# Shaping a helical minibinder against the flagellar chaperone FliS

The target is FliS from Clostridia, a secretion chaperone that binds flagellin before its export.

Target sequence: MADVNPYQAYLQNTVMMANHKELPALLYDGVLKFLGRAQKAIEAGEVPAAHEALIRAQEIINHLHATLDRNYEISADLAAIYEYCLRRLAEANLKKDAAIVAEVAELIKDLASTWRQAMARVGTNGAASGGS

Starting sequence of the 93-residue minibinder: MSEIEKVKRMYRELQEILRKLARLVSSGDGDSEEIREALERFGRLFERFSEMIERAERRGAEENEDEEELSRLYPARILIKFKFGVIELLIQQ

Computed backbone of the complex, before any changes:
């Protein structure tokens, strides 16, 4: 029980889901794509297009939130970040505020970067003595 | 310099320390002293960062100033905490 590394189990579960180890990164990229569309639509005054893009981004974030494994402490921090993003995007949609959209986009970029670094480390640990 | 600007500067410094830690851990060549020094520097800076956020939130709540900037302090602290937690777990491997 105490010998099981919770982070290693978390990474293995992520890797198992990820015969798609890039799946969370792909979902983050999808969020950023829709947020970019929302920013452009807001700046152009295209309210229905902005609404639609923001809804699509929120749907992806809801999925990320719903699929978190709550057995890990770092998942609580991720959940808090996702919940914040969902609240801010709802506000951005009500106000048609591109600055709020940009704020959320920066958070998602940072999460995507962190995720890619962690996944690269996991793969390296398995073959680190061998090189690339 | 405003309190929020000081917090932003400390946020950037914390991000730089996290990048250094990630590199030292991923290289496998970082000696334990370099990692320990970076962890100690992170801890002291994060403590100050947290204190400044609390102070800025108290002052902002009483002043009609920077409401948007104050709302961004909440995720900034959590994001730094999350990233550090990931690095800590990688160190223990």
């Amino acid at each position: 029980m105490a010998d099981v590394n919770p982070y290693q189990a978390y990474l293995q579960n992520t890797v198992m889901m990820a015969n798609h180890k890039e799946l969370p990164a792909l979902l983050y990229d999808g969020v950023l794509k829709f947020l970019g569309r929302a920013q452009k639509a807001i700046e152009a005054g295209e309210v229905p297009a902005a609404h639609e893009a923001l809804i699509r981004a929120q749907e992806i974030i809801n999925h990320l939130h719903a699929t978190l494994d709550r057995n890990y402490e770092i998942s609580a921090d991720l959940a808090a970040i996702y919940e914040y993003c969902l609240r801010r995007l709802a506000e951005a949609n009500l106000k048609k505020d591109a600055a709020i959209v940009a704020e959320v986009a920066e958070l998602i970029k940072d999460l995507a970067s962190t995720w890619r670094q962690a996944m690269a480390r996991v793969g390296t640990n398995g073959a680190a003595s061998g090189g690339s | 310099m405003s309190e929020i600007e000081k917090v932003k500067r400390m946020y950037r410094e914390l991000q730089e320390i996290l990048r250094k830690l990630a590199r030292l851990v991923s290289s496998g060549d970082g000696d334990s002293e370099e990692i320990r020094e970076a962890l100690e520097r992170f801890g002291r800076l994060f403590e100050r960062f947290s204190e400044m956020i609390e102070r800025a939130e108290r002052r902002g709540a009483e002043e009609n100033e920077d409401e948007e900037e104050l709302s961004r302090l909440y995720p900034a602290r959590i994001l730094i905490k999350f990233k550090f937690g990931v690095i800590e777990l990688l160190i223990q491997q």

The site on FliS is helical. It combines the nonpolar residues I74, L78, I81, L107, L111, W115 and A118 with the polar Y84, T114 and Q117, the acidic D77, E103 and D110, and the basic R88 and R121. The starting binder meets it mainly through helix 3, with some help from helix 1.

All structures and binding outcomes described here are computed by a structure prediction model, and none has been measured. Each candidate is made from the running best and compared with it.

## S26N and P75A

Predicted binding is stronger, and this candidate becomes the running best. Binder residue 75 rests against target Y84 as either proline or alanine, while residue 26, on helix 1, only grazes the target. The pose shifts: binder S71, K83 and V86 gain packing on target Y84, T114 and A118, respectively, and binder I78 leaves target A80. Proline interrupts helical hydrogen bonding, so alanine may let helix 3 settle more regularly, although the two substitutions are not tested apart.

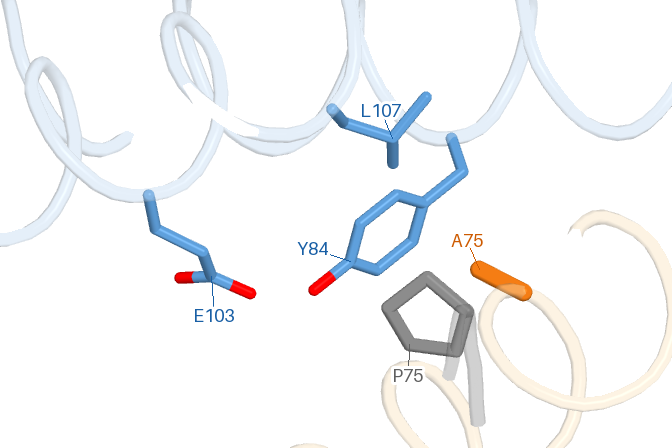
Binder substitution P75A, with the old side chain in gray, the new one in orange, and target Y84, E103 and L107 in blue. Only one of the repeated predictions is pictured each time, with dashes for its possible hydrogen bonds; some don't hold up in repeat predictions, and the text doesn't count them.

## L79E and L90K

This pair makes predicted binding far weaker, and the model finds no reliable placement for the binder. In the running best, binder L79 lies against target D110 and L111, and binder L90 against target R121. Each substitution would put a charge beside a like charge while giving up nonpolar packing, so either could be responsible. Neither is kept.

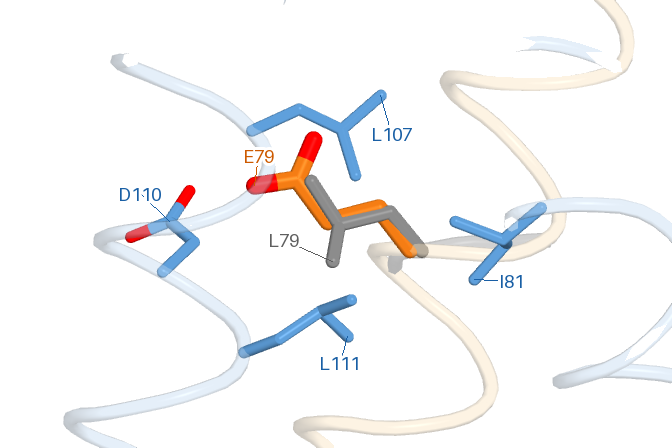
L79E, with the variant laid onto the earlier design's pose, among target I81, L107, D110 and L111.

## Q15L and F82R

Predicted binding is again far weaker, with no dependable pose, and the running best stands. Binder Q15 ordinarily forms a hydrogen bond to target D110, and binder F82 nestles among target I74, L78, L111 and T114. Burying arginine in that largely nonpolar patch is probably costly, though the lost polar group at position 15 may contribute.

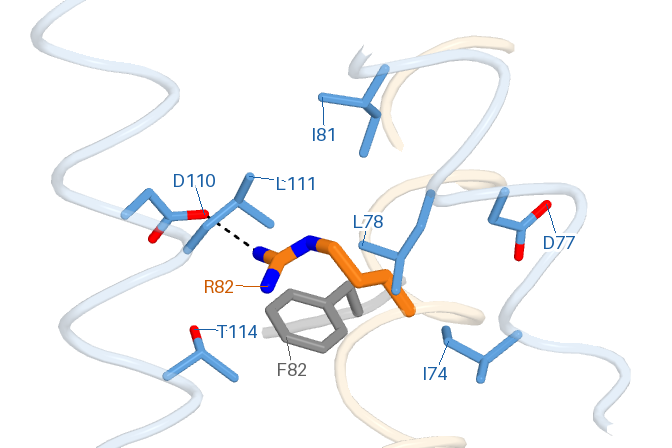
F82R with target I74, D77, L78, I81, D110, L111 and T114.

## Q15K and E68Q

The candidate has weaker predicted binding and is set aside. Binder K15 turns the hydrogen bond with target D110 into a salt bridge. Binder Q68 gives up a salt bridge to target R88, but replaces a like-charge approach to target E91 with a hydrogen bond. These exchanges look reasonable, so the contacts do not explain the decline.

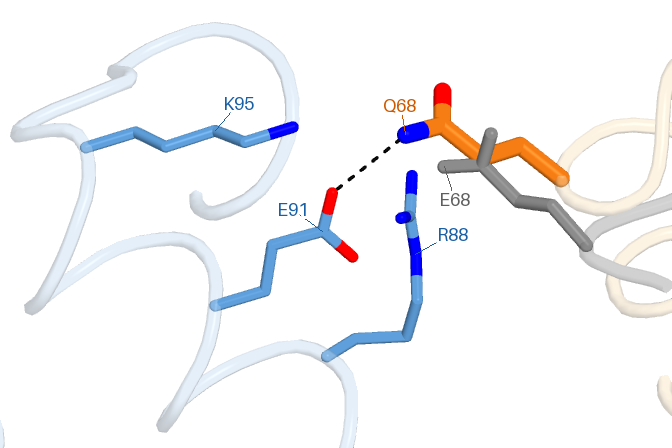
E68Q with target R88, E91 and K95.

## V25Y and L89R

Far weaker predicted binding rules out this pair, and the pose becomes uncertain. In the running best, the backbone of binder V25 hydrogen bonds to target R121, and binder L89 lies against Q8 and L11 near the target's N-terminus. Tyrosine may crowd the approach of helix 1, or arginine may suit the leucine contact poorly.

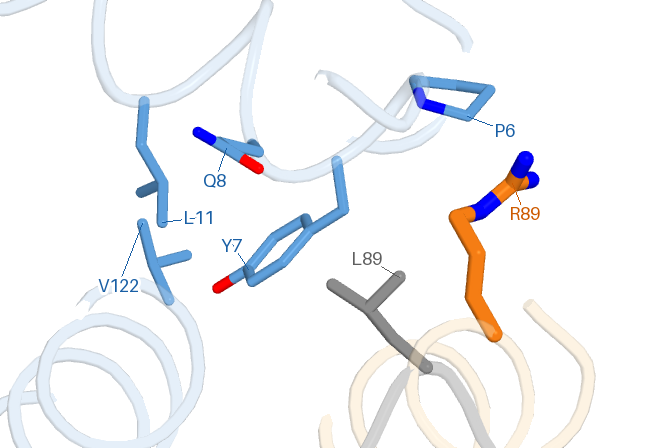
L89R with target P6, Y7, Q8, L11 and V122.

## V86Q

On its own, V86Q makes predicted binding far weaker and leaves no trustworthy pose, so valine stays. Binder V86 sits one helical turn beyond F82, against target T114 and A118. Glutamine is longer and carries an amide that needs hydrogen-bond partners, which this close-fitting spot probably cannot supply.

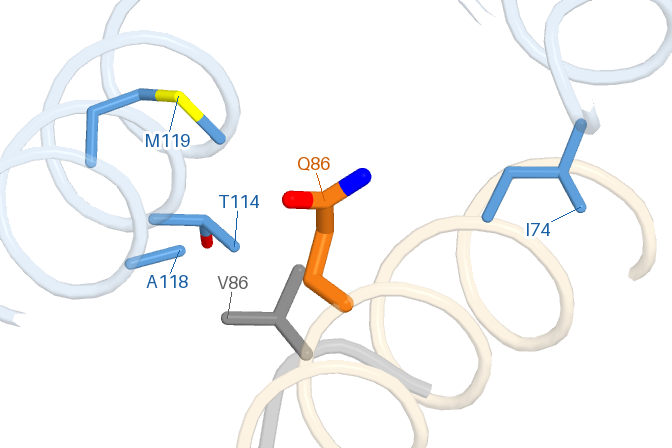
V86Q with target I74, T114, A118 and M119.

## Q15A, R72N, K83S and G85L

Together these give far weaker predicted binding and no settled placement, and all are dropped. They remove the side chains through which binder Q15 and K83 engage target D110, and through which binder R72 pairs with target E103. Leucine also adds bulk where binder G85 skims target N5 and Y7. Lost polar contacts and crowding are both plausible causes.

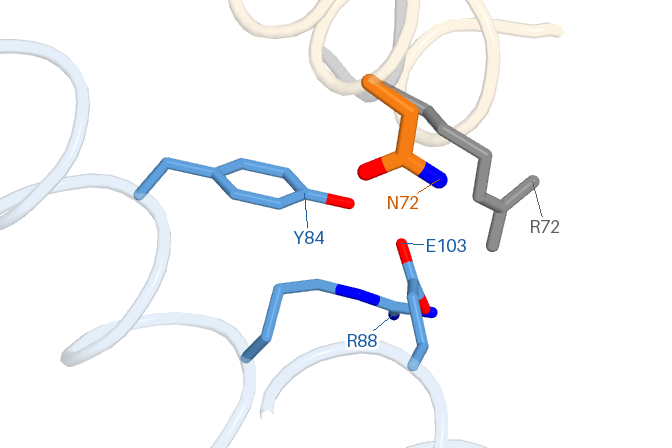
R72N, with the variant laid onto the earlier design's pose, beside target Y84, R88 and E103.

## K81H

With histidine at position 81, predicted binding is stronger, and the substitution is carried forward. The lysine's salt bridge to target D77 becomes a hydrogen bond, and packing on that aspartate persists. The backbone of binder F82 also gains a hydrogen bond to target D77, while packing elsewhere shows both gains and losses. A compact ring may fit against this aspartate better than a long, flexible chain, even without a salt bridge.

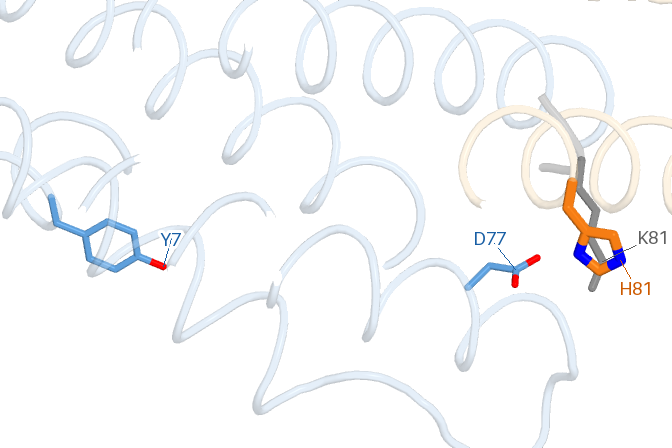
K81H with target Y7 and D77.

## A76L and I78S

Predicted binding grows stronger, and both substitutions enter the running best. Binder residue 76, previously without a steady contact, now brushes target L107. Binder S78 still touches target D77 and I81 but loses the isoleucine's contact with A80, and binder R72 gains packing on target Y84. Redistributing bulk around helix 3 may improve its seating, but neither substitution can be credited alone.

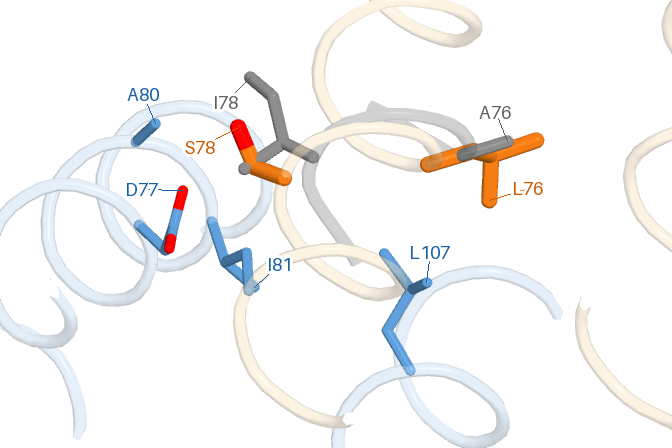
I78S and A76L with target D77, A80, I81 and L107.

## A22T, R23E, E68M and K83Q

Here predicted binding is weaker, and the running best is unchanged. Binder T22 and E23 make no steady target contact. Binder M68 keeps packing on target R88 but loses the salt bridges to R87 and R88. Binder Q83 hydrogen bonds to target T114 instead of pairing with D110, and binder Q15 also loses its bond to that aspartate. Leaving target D110 without these partners is one plausible cost among several.

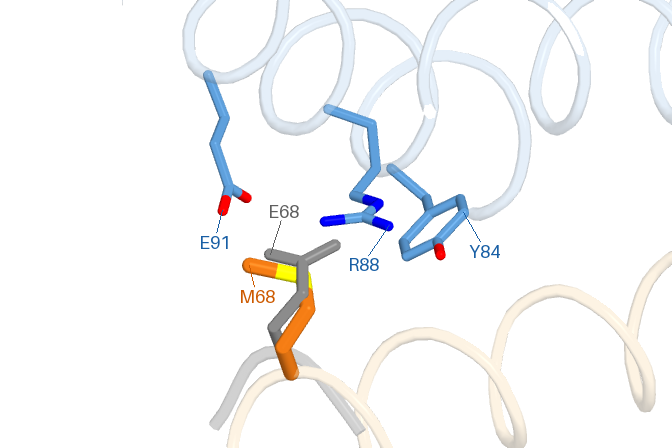
E68M, with the old binder laid onto the new pose, beside target Y84, R88 and E91.

## N26D

N26D leaves predicted binding about the same and is not adopted. Binder N26 only brushes target Q117 and R121, whereas aspartate forms a hydrogen bond to Q117. A bond at the rim of an interface competes with water, which may be why it adds so little.

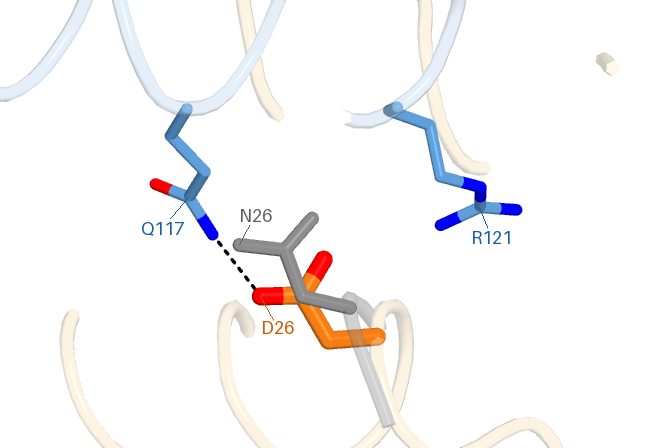
N26D with target Q117 and R121.

## Q15V, E68Q, S71A and V86I

Predicted binding is essentially unchanged, so the running best remains. Binder V15 loses the hydrogen bond to target D110. Binder Q68 and A71 give up polar links to the target's arginines and engage Y84, by a hydrogen bond and by packing, respectively. Binder I86 reaches target Y7 and A118 as well as T114. Gains may offset losses, and in this combination position 86 tolerates a slightly larger nonpolar side chain.

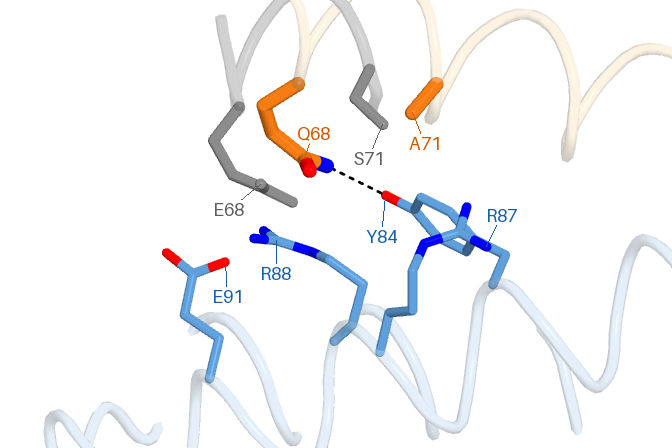
E68Q and S71A with target Y84, R87, R88 and E91.

## A22L, E68Q, S71A and R72S

This combination yields stronger predicted binding and becomes the running best. Binder Q68 hydrogen bonds to target Y84 and still lies against R88, shedding both its salt bridges and its like-charge approach to target E91. Binder A71 loses a hydrogen bond to target R87, and binder S72 a salt bridge to target E103. Binder L22, like the alanine before it, only grazes target Q117. The contacts offer no clear account of the gain, but the lost salt bridges appear dispensable here.

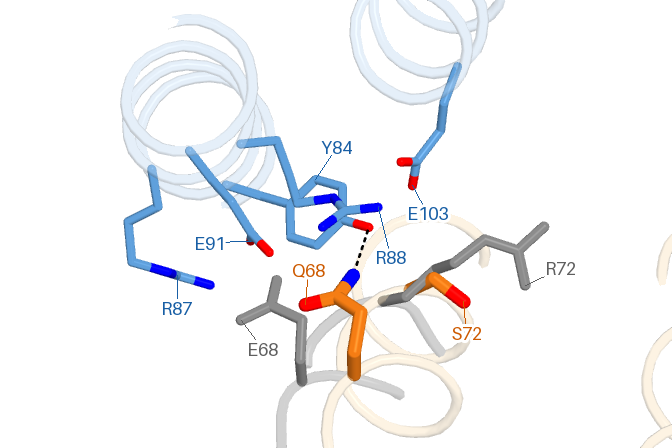
E68Q and R72S with target Y84, R87, R88, E91 and E103.

## I53V and Q92N

Predicted binding is weaker with this pair, which is discarded. Neither binder residue 53, on helix 2, nor residue 92, at the end of helix 3, steadily touches the target before or after. An indirect effect on the binder's fold is possible, but the interface does not reveal the cause.

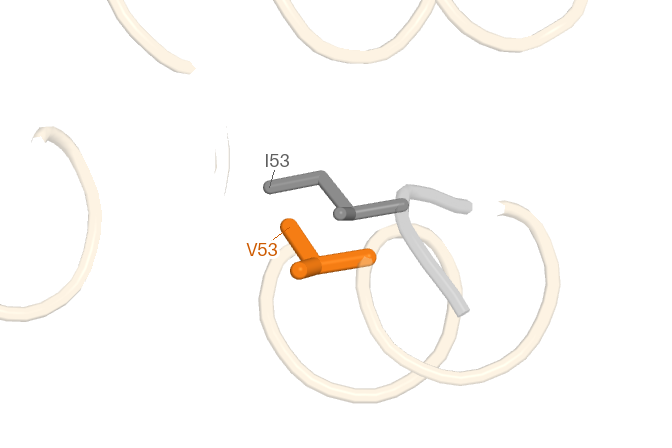
I53V, with no target residue close enough to be drawn.

## S72R

Restoring arginine makes little difference to predicted binding, and serine is retained. Binder R72 recovers its packing on target Y84 and its salt bridge with target E103, apparently to no net benefit. This suggests that the earlier gain comes from among A22L, E68Q and S71A rather than from R72S.

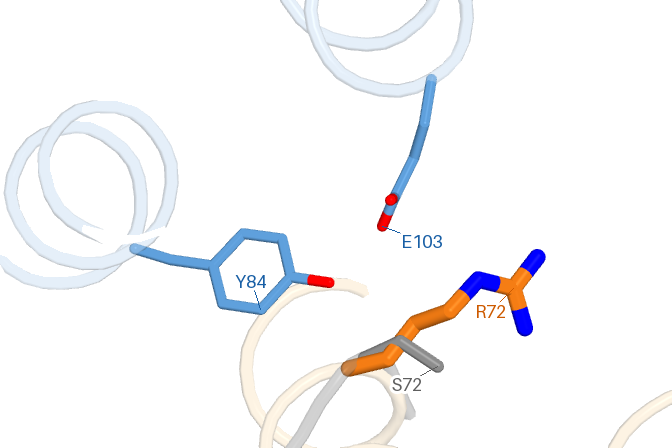
S72R with target Y84 and E103.

## L22N and R36A

The result is weaker predicted binding, and neither substitution is kept. Binder N22 still skims target Q117, and binder residue 36, on helix 2, has no steady target contact in either form. Elsewhere, binder Q15 and V25 lose their hydrogen bonds to target D110 and R121, respectively, hinting that helix 1 sits less well.

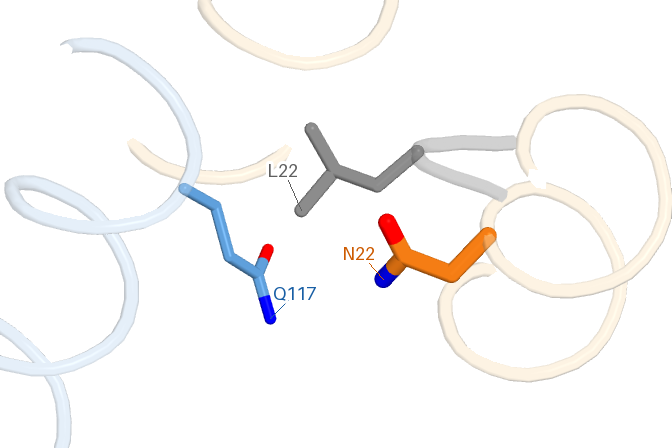
L22N, from the candidate that also carries R36A, with target Q117.

## L22N

Predicted binding is also weaker with L22N alone, so the decline does not require R36A, and leucine stays. The light touch on target Q117 persists, but binder Q15 again loses its bond to target D110. That loss may be only a symptom, since the Q15V candidate tolerates it. Leucine favors helices far more than asparagine does and may help hold helix 1 in shape.

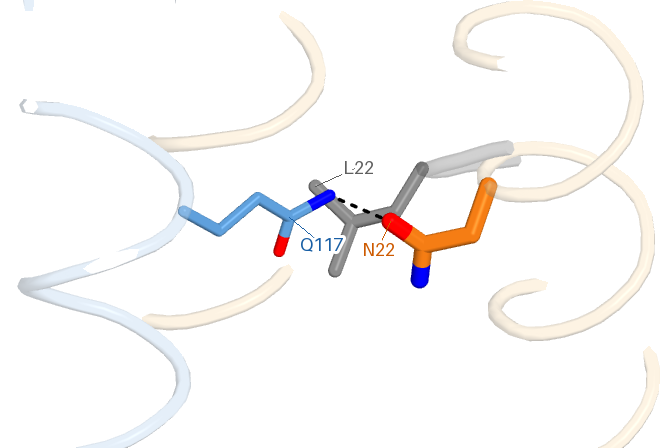
L22N as a single substitution, with target Q117.

## L22N and Q92N

This candidate too shows weaker predicted binding and is not carried forward. Binder N92 has no steady target contact. Binder N26 gains a hydrogen bond to target R121, while the bond from binder Q15 to target D110 disappears once more. The outcome is consistent with the effect of L22N alone, leaving the role of Q92N unresolved.

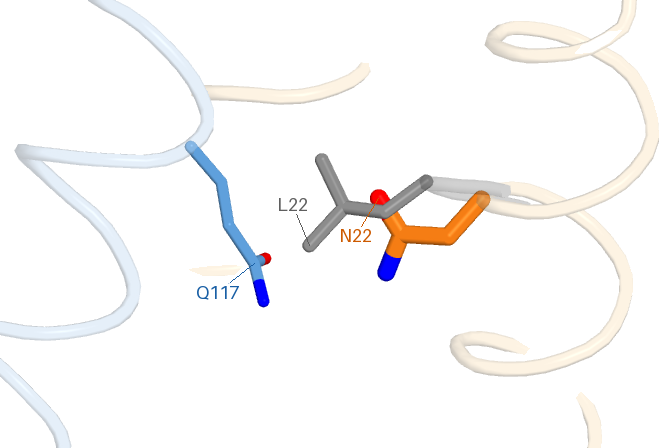
L22N, from the candidate that also carries Q92N, with target Q117.

## The final design

The overall best carries A22L, S26N, E68Q, S71A, R72S, P75A, A76L, I78S and K81H. Its predicted binding is far stronger than that of the starting design, and its interface is modelled with confidence.

Final sequence: MSEIEKVKRMYRELQEILRKLLRLVNSGDGDSEEIREALERFGRLFERFSEMIERAERRGAEENEDEQELASLYALRSLIHFKFGVIELLIQQ

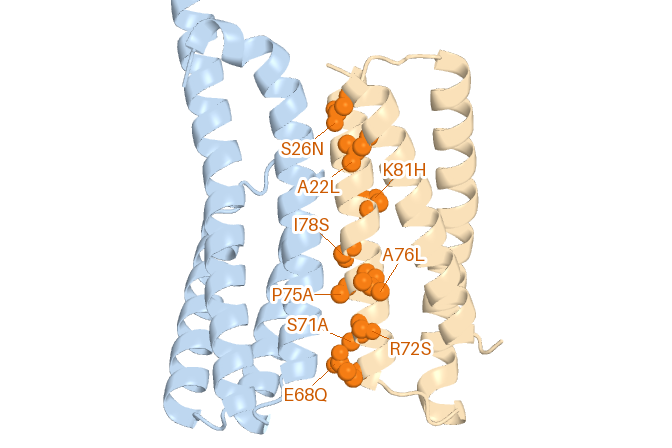
The whole final complex, with the target in pale blue, the binder in pale orange, and the side chains that differ from the start as orange spheres.

## What FliS wants from a binder

The predictions favor a nonpolar stripe along binder helix 3. At its center, F82 packs among target I74, D77, L78, L111, T114 and W115. Binder L79 covers target I81, D110 and L111, binder V86 meets target T114, and binder L90 meets target A118 and R121. Position 86 suits a compact, branched hydrocarbon side chain.

Beside this stripe, the favored design gives the target's aspartates polar partners. Histidine is preferred to lysine at binder position 81, facing target D77, while binder K83 and Q15 engage target D110. On helix 1, leucine is preferred to asparagine at position 22, and the V25 backbone bonds to target R121. Binder Q68 and A75 against target Y84, and binder S78 against target I81, are supported only as parts of combinations.

The predictions argue against glutamine at binder position 86 and, less directly because those substitutions come in pairs, against charges at positions 79, 82, 89 and 90. They give little reward for an added salt bridge or hydrogen bond at rim positions 72 and 26. They favor keeping the nonpolar face intact, on helices that can present it steadily.